# Reshaping an antibody interface with a Ralstonia Knr4/Smi1-like protein

The target was a Knr4/Smi1-like domain-containing protein from Ralstonia.

Target sequence: MAPGYVVLWPVDKIADYNSDFEIETYAPGFVAFGGNGGGELLVFDLTGAVFMLPMIGMEPQYARRIAESFQDLAKRFQV

Starting antibody Fv, numbered sequentially along each chain: VH: QVQLQESGPGLVKPSETLSLTCTVSGYSSSGRYYWNWIRQPFGKGLEWMGYISNDGTTRFNPSLKNRVTISRDTSKNQFSLKLSSVTAADTAVYYCARESYEELMAYWGQGTTVTVSS VL: DIQMTQSPSSLSASVGDRVTITCRASQDIIGLLNWYQQKPGKAPKLLIYYASNLKSGVPSRFSGSGSGTDYTFTISSLQPEDIATYFCQQNMGNRPTFGGGTKLEIK

The predicted pose of the binder on its target:
């Protein structure tokens, strides 16, 4: 499964979803803000760079960088 | 093609440690896999107990309150469950299962019944 | 923990009937829900993943839908081999929990 799009979470849900995924425990240094609908989360690191992070077996070393910033990511998915 | 088979004693006395082994065959060592234990008390739903990954990282269901240990013996293609201080509530069918990002939890063993009784 | 409330707990239907089973999560699980079939004495078999995706080799009469907290599993035309218990399972937060199951019988 490899969906080719991103889903952004509502701003007022971000804190709750990060708590639900236990991001601070399993991927410290990241904040999740969306997903790809297929088992990966969109996350920021402390510098604002954007990564894909797997939900299953979540660990920081499995984060894959996909953009320099949210603005850079947004340019790639604009229609 | 991957096959999993649970083994171990079917009867365990209260307060003792339940110990099971899952033997894996038809398996390639490449890939990120998570080796899970799941149990199902008779007539009830499934309960995830924990996993061990190929790199040895473990995660456990916190409701089992540190009673669970999961370990691997890579030389034998096996992973094991220990559940300490068992009571009758731990009587269940125990399954092992392989999980990956690509396949989710599609491969399960046949299950083994463990009864906790005096 | 995210509680999964599955209904009904049991269901009788005739061959050819449309069967609907529901799961409600105690919180938004954003579509991260799987459906399993378990025949007596056997391990669960994954049928549907991430709410609506059919696992390869699963007959097209099985389908899933839903979002947020409410999810539905459907068999469009019940077959005799579909006698089983069906479970939902949420996959949010790396601590999967399962619904209590729906035992499906043929009249």
């Amino acid at each position: 499964m490899a969906p080719g799009y991103v889903v952004l979470w509502p701003v007022d849900k971000i804190a709750d979803y990060n708590s639900d995924f236990e991001i601070e425990t399993y991927a410290p240094g990241f904040v999740a803000f969306g997903g790809n609908g297929g088992g990966e989360l969109l996350v920021f690191d402390l510098t604002g760079a954007v990564f894909m992070l797997p939900m299953i077996g979540m660990e920081p070393q499995y984060a894959r960088r996909i953009a320099e910033s949210f603005q850079d990511l947004a340019k790639r998915f604009q229609v | 093609q991957v096959q999993l088979q649970e083994s171990g004693p079917g009867l365990v006395k209260p307060s003792e440690t339940l110990s099971l082994t899952c033997t894996v065959s038809g398996y390639s060592s490449s890939g990120r896999y998570y080796w899970n234990w799941i149990r199902q008390p008779f007539g009830k739903g499934l309960e995830w107990m924990g996993y061990i990954s190929n790199d040895g990282t473990t995660r456990f269901n916190p409701s089992l309150k540190n009673r669970v240990t999961i370990s691997r013996d890579t030389s034998k293609n096996q992973f094991s469950l220990k559940l300490s201080s068992v009571t009758a509530a731990d009587t269940a069918v125990y399954y092992c299962a392989r999980e990956s990002y690509e396949e989710l939890m599609a491969y399960w063993g046949q299950g083994t019944t463990v009864t906790v009784s005096s | 923990d995210i509680q999964m409330t599955q209904s009904p707990s049991s269901l009788s239907a005739s061959v050819g009937d449309r069967v609907t089973i529901t799961c409600r999560a105690s919180q938004d699980i954003i579509g991260l829900l799987n459906w399993y079939q378990q025949k007596p004495g056997k391990a669960p078999k994954l049928l549907i993943y991430y709410a609506s995706n059919l696992k390869s080799g699963v007959p097209s009469r099985f389908s899933g839908s839903g979002s947020g907290t409410d999810y539905t599993f459907t068999i469009s035309s019940l077959q005799p081999e579909d006698i089983a218990t069906y479970f939902c399972q949420q996959n949010m937060g790396n601590r999967p929990t399962f619904g209590g199951g729906t035992k499906l019988e043929i009249k």

All structures and effects on binding described here were computed, not measured in a laboratory.

## The heavy-chain loops

The first candidate carried VH E103D in CDR-H3, a change predicted to be damaging. The glutamate had made no lasting contact with the target, yet with the shorter aspartate the antibody could not be placed reliably. The contacts did not explain this, and the starting design remained the parent.

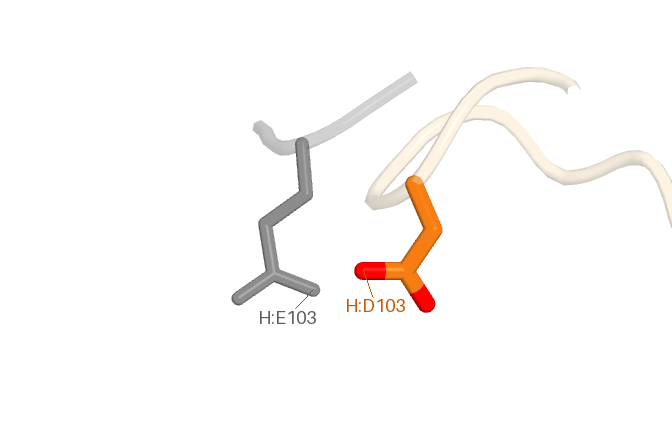
VH E103D, with no target residue near enough to draw; close-ups show the old side chain in gray, the new one in orange and target residues in blue. Dashes in these pictures mark polar contacts in a single prediction; the discussion ignores those that don't recur across predictions.

VH D55E, in CDR-H2, was predicted to be highly advantageous. The aspartate had hydrogen-bonded to target Y62 while sitting close to another negative charge, target E59. Glutamate preserved the bond without that close approach. Its extra methylene probably let the carboxylate reach the tyrosine from a position with less repulsion. This candidate became the parent.

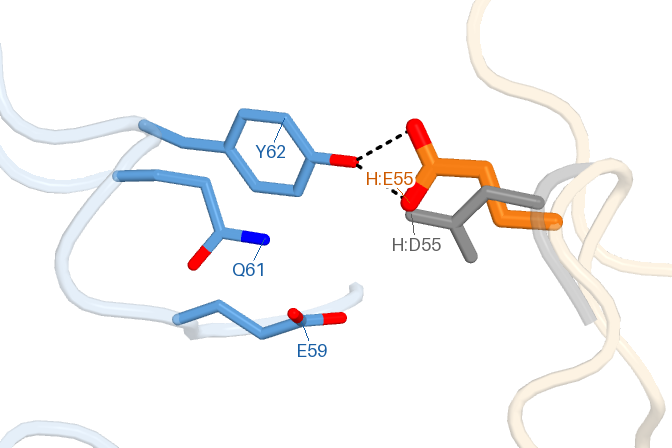
VH D55E with target E59, Q61 and Y62.

## The light chain and the target's aromatic patch

In CDR-L1, VL I30W was predicted to be severely damaging. Isoleucine had nestled against target W9, Y17 and F21, whereas tryptophan left the modelled complex uncertain. A large, rigid indole may simply not have fitted among those aromatic rings, and the change was dropped.

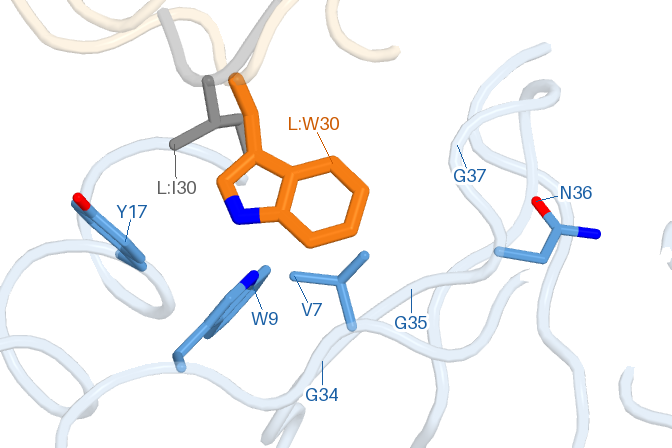
VL I30W with target V7, W9, Y17 and G34 through G37.

The next candidate combined VL N91L and VL N94Q in CDR-L3, and the pair was predicted to be advantageous. VL N91 had only grazed target M55 and I56, and leucine there held no consistent contact. VL Q94 lay against target Y26 as the asparagine had, but its hydrogen bond went to the backbone of target M55 instead of target F21. The longer amide may have found a better partner, although neither change could be credited alone. Both were carried forward.

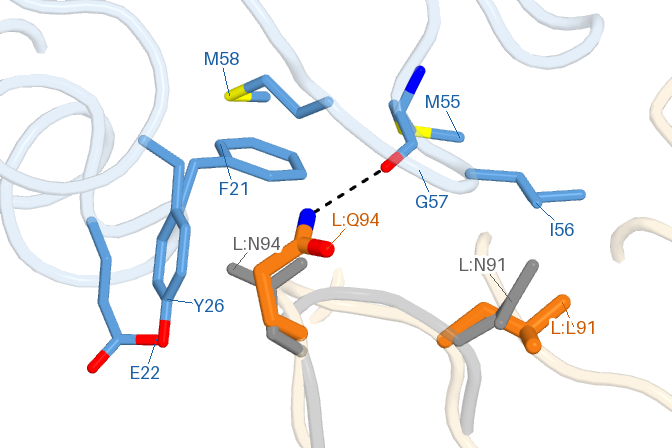
VL N91L and N94Q with target F21, E22, Y26 and M55 through M58.

A damaging effect was predicted for VL G93D, in the same loop. Glycine had brushed target D20 and F21. Aspartate kept only the faint contact with target D20, and neighbouring VL Q94 lost its bond to the target M55 backbone. Repulsion between the aspartates, or the loss of glycine's backbone freedom, could have disturbed the loop. The parent kept its glycine.

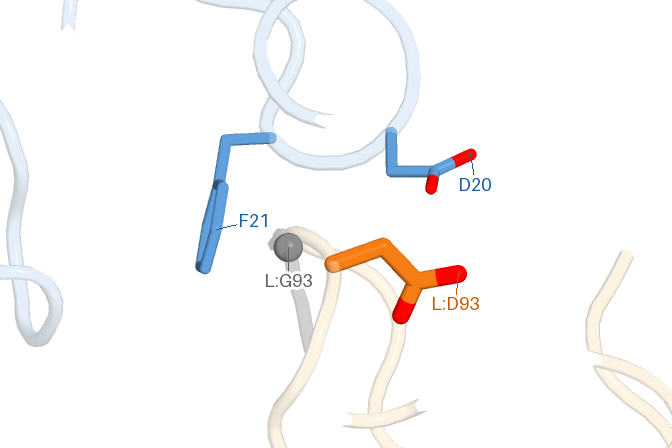
VL G93D with target D20 and F21.

## CDR-H2 and CDR-L2 beside the target's loops

VH Y51K, in CDR-H2, was predicted to be damaging and was not adopted. Tyrosine had just reached target G57, while lysine found no stable partner on the target. So little contact was lost that the cost may have come from placing a charge where an aromatic ring had been.

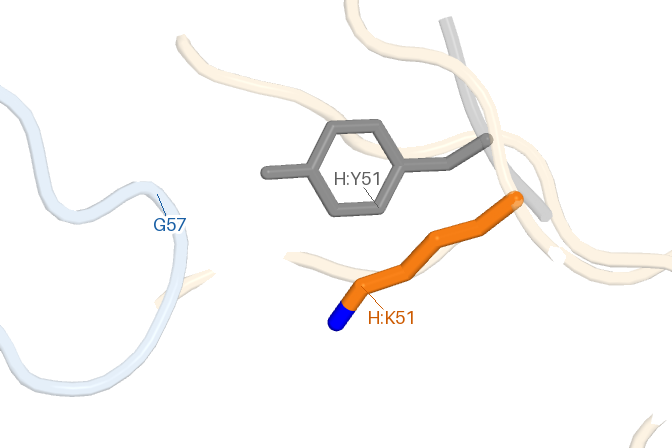
VH Y51K with target G57.

At the same position, VH Y51I was predicted to be tolerated, leaving the design about level with the parent. Isoleucine also gave up target G57, suggesting that hydrophobic character mattered more here than that contact. Elsewhere, VL Q94 moved its backbone hydrogen bond from target M55 to target F21 and came to rest against target E22. With no clear gain, the parent retained VH Y51.

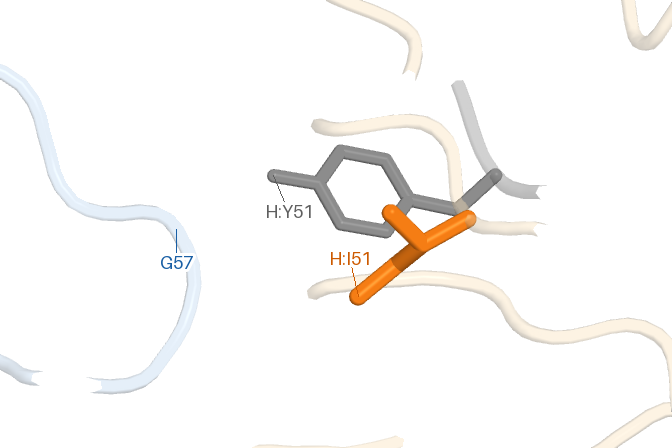
VH Y51I with target G57.

The prediction for VL Y50H, in CDR-L2, was that it would be damaging. Tyrosine had covered target G38 and G39, but histidine reached only the first of them. Glycines leave the backbone exposed to a flat ring, and the smaller, more polar imidazole probably covered that surface less well. Tyrosine stayed.

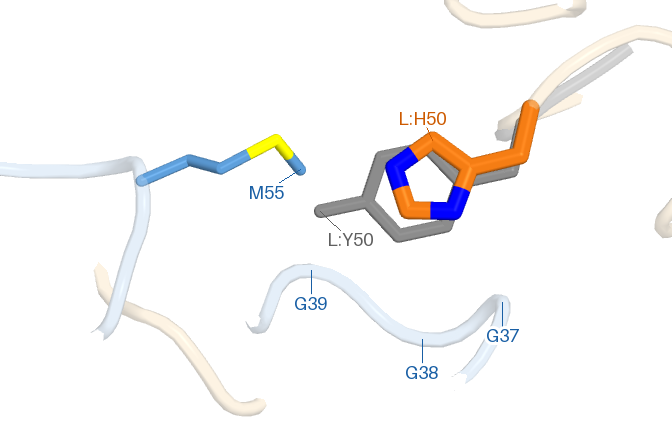
VL Y50H with target G37, G38, G39 and M55.

## CDR-L3 along the helical surface

VL M92E was predicted to be strongly damaging. Methionine had lain across target Y17, D20 and F21, and with glutamate no dependable binding arrangement emerged. A carboxylate there would presumably have had to shed water beside aromatic rings while facing another acid. The candidate was set aside.

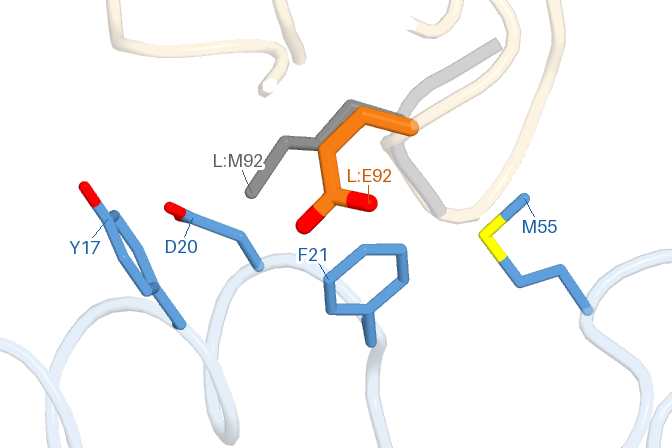
VL M92E, laid onto the parent's pose, with target Y17, D20, F21 and M55.

Shortening a side chain with VL Q94S was predicted to be damaging. Serine still met target Y26, but hydrogen-bonded to target E22 in place of the target M55 backbone. One hydrogen bond need not be worth another, and glutamine's reach may have tied the target's helical surface and loop to the antibody more effectively. The parent was unchanged.

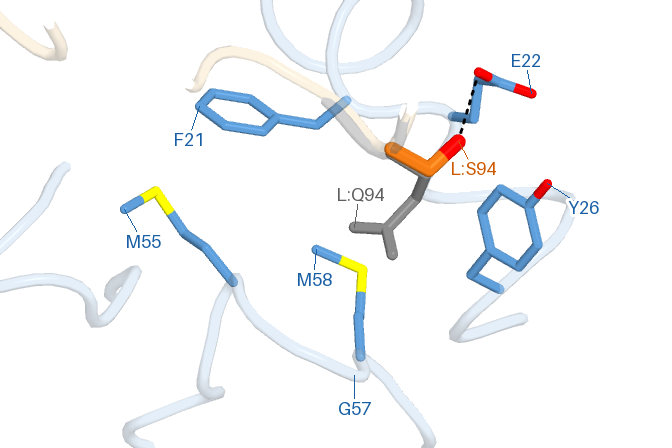
VL Q94S with target F21, E22, Y26, M55, G57 and M58.

## The heavy chain around target P54 and I56

In CDR-H3, VH Y101I was predicted to be advantageous. Tyrosine had hydrogen-bonded to the backbone of target G38 and leaned on target G39 and E40. Isoleucine exchanged all of these for contact with target P54, in a strand. A compact nonpolar group against proline may have been worth more than a polar interaction that competed with water. This candidate became the parent.

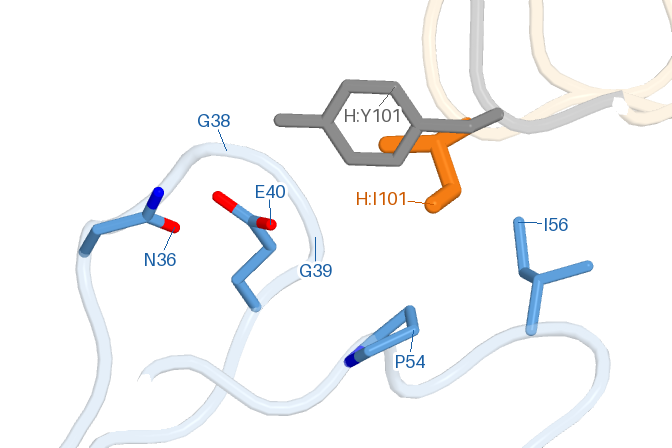
VH Y101I with target N36, G38, G39, E40, P54 and I56.

VH R32G, in CDR-H1, came out as damaging in the prediction. Arginine had rested against target Y62, and glycine offered nothing in its place. A hydrogen bond appeared between VH T57 and target E59, but apparently did not make up for the lost surface or a possibly looser loop. Arginine was retained.

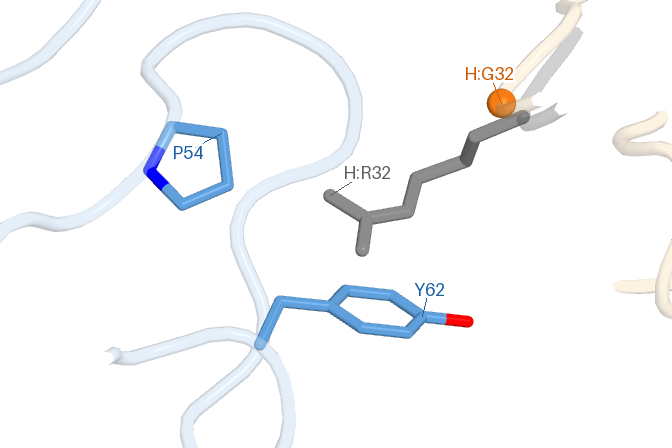
VH R32G with target P54 and Y62.

Nearby in CDR-H1, VH Y34S was predicted to be damaging. The ring had sat against target I56 and G57, while serine had no persistent contact. Other residues adjusted: VH E55 settled against target Y62, VH T57 bonded to target E59, and VH I101 reached target I56. These gains seemingly could not replace the ring's broad cover, and the change was discarded.

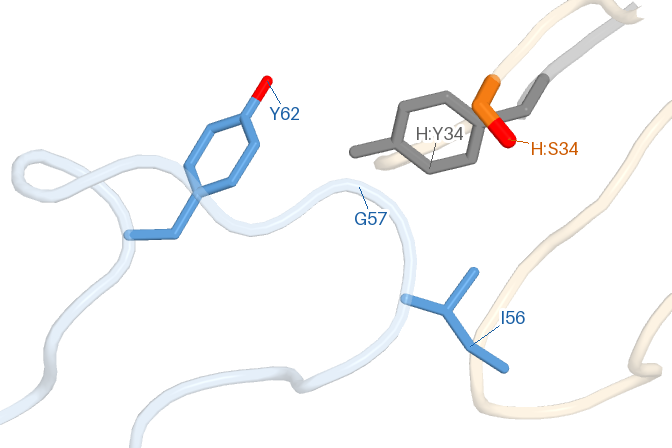
VH Y34S with target I56, G57 and Y62.

## CDR-L1 and CDR-L3 around target F21

VL I30L was predicted to be severely damaging. Where isoleucine had fitted against target W9, Y17 and F21, leucine gave no trustworthy model of the complex. The two are equal in size and similarly hydrophobic, but branch at different carbons. Together with the tryptophan result, this suggested a need for isoleucine's particular shape, which the parent kept.

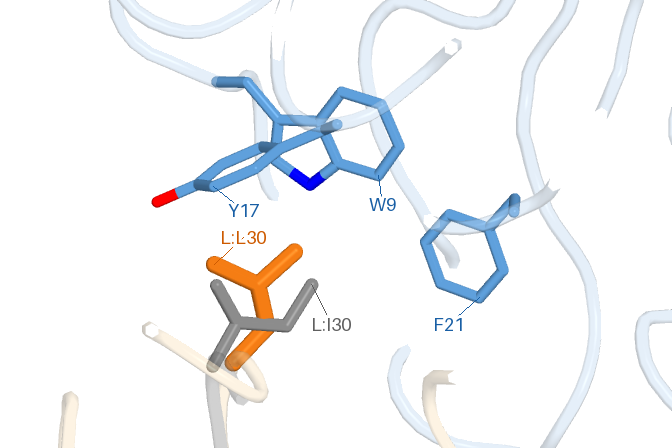
VL I30L, laid onto the parent's pose, with target W9, Y17 and F21.

Tried again on the parent that now carried VH I101, VL Q94S was still predicted to be damaging. Serine again stayed against target Y26 and traded the target M55 backbone bond for one to target E22. A new contact between VH R59 and target G57 did not rescue it, so glutamine remained.

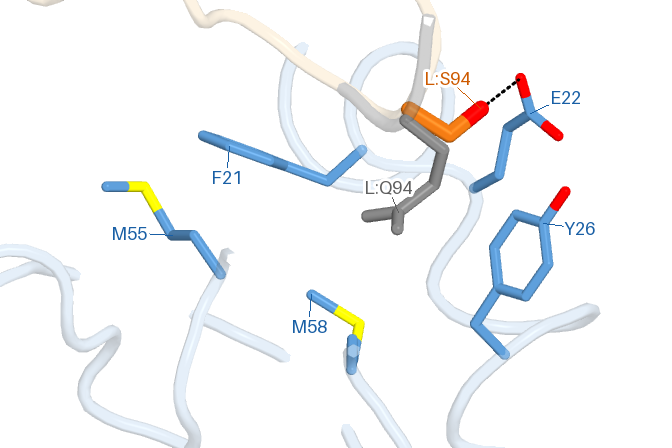
VL Q94S with target F21, E22, Y26, M55 and M58.

## The whole interface

The best design combined VH D55E, VH Y101I, VL N91L and VL N94Q. Together these changes were predicted to be highly advantageous relative to the start, and the interface was modelled with confidence.

Final sequence: VH: QVQLQESGPGLVKPSETLSLTCTVSGYSSSGRYYWNWIRQPFGKGLEWMGYISNEGTTRFNPSLKNRVTISRDTSKNQFSLKLSSVTAADTAVYYCARESIEELMAYWGQGTTVTVSS VL: DIQMTQSPSSLSASVGDRVTITCRASQDIIGLLNWYQQKPGKAPKLLIYYASNLKSGVPSRFSGSGSGTDYTFTISSLQPEDIATYFCQQLMGQRPTFGGGTKLEIK

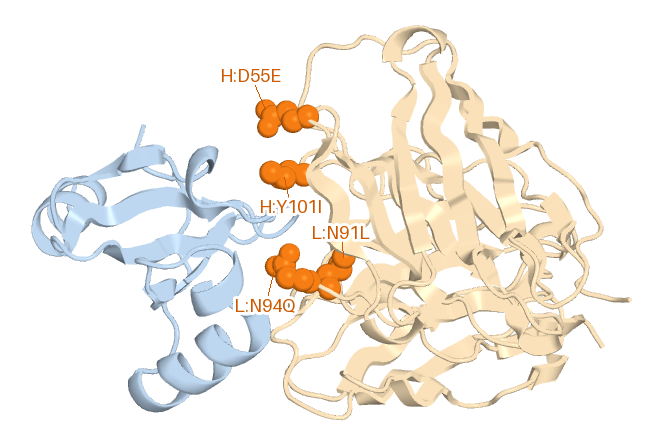
The whole final complex, with the target in pale blue, the antibody in pale orange and side chains that differ from the start as orange spheres.

On the light chain, the predictions favored well-fitted nonpolar side chains against the target's aromatic patch of W9, Y17 and F21, namely VL I30 and VL M92. They preferred the broad ring of VL Y50 over target G38 and G39, and the long amide of VL Q94, introduced alongside VL L91, between target Y26 and M55. Polar links from VL Q27, D28 and R95 to target D20, Y17 and E22, respectively, were present but never varied.

On the heavy chain, they favored VH R32 and the longer acid VH E55 at target Y62, aromatic VH Y34 over target I56 and G57, and aliphatic VH I101 at target P54. VH position 51 accepted tyrosine or isoleucine, and VH position 103 fared better as glutamate than as aspartate.

The predictions argued against bringing acids close to target D20 or E59, putting lysine at VH position 51, altering the shape of VL I30, and trimming the side chains of VH R32, VH Y34, VL Y50 or VL Q94.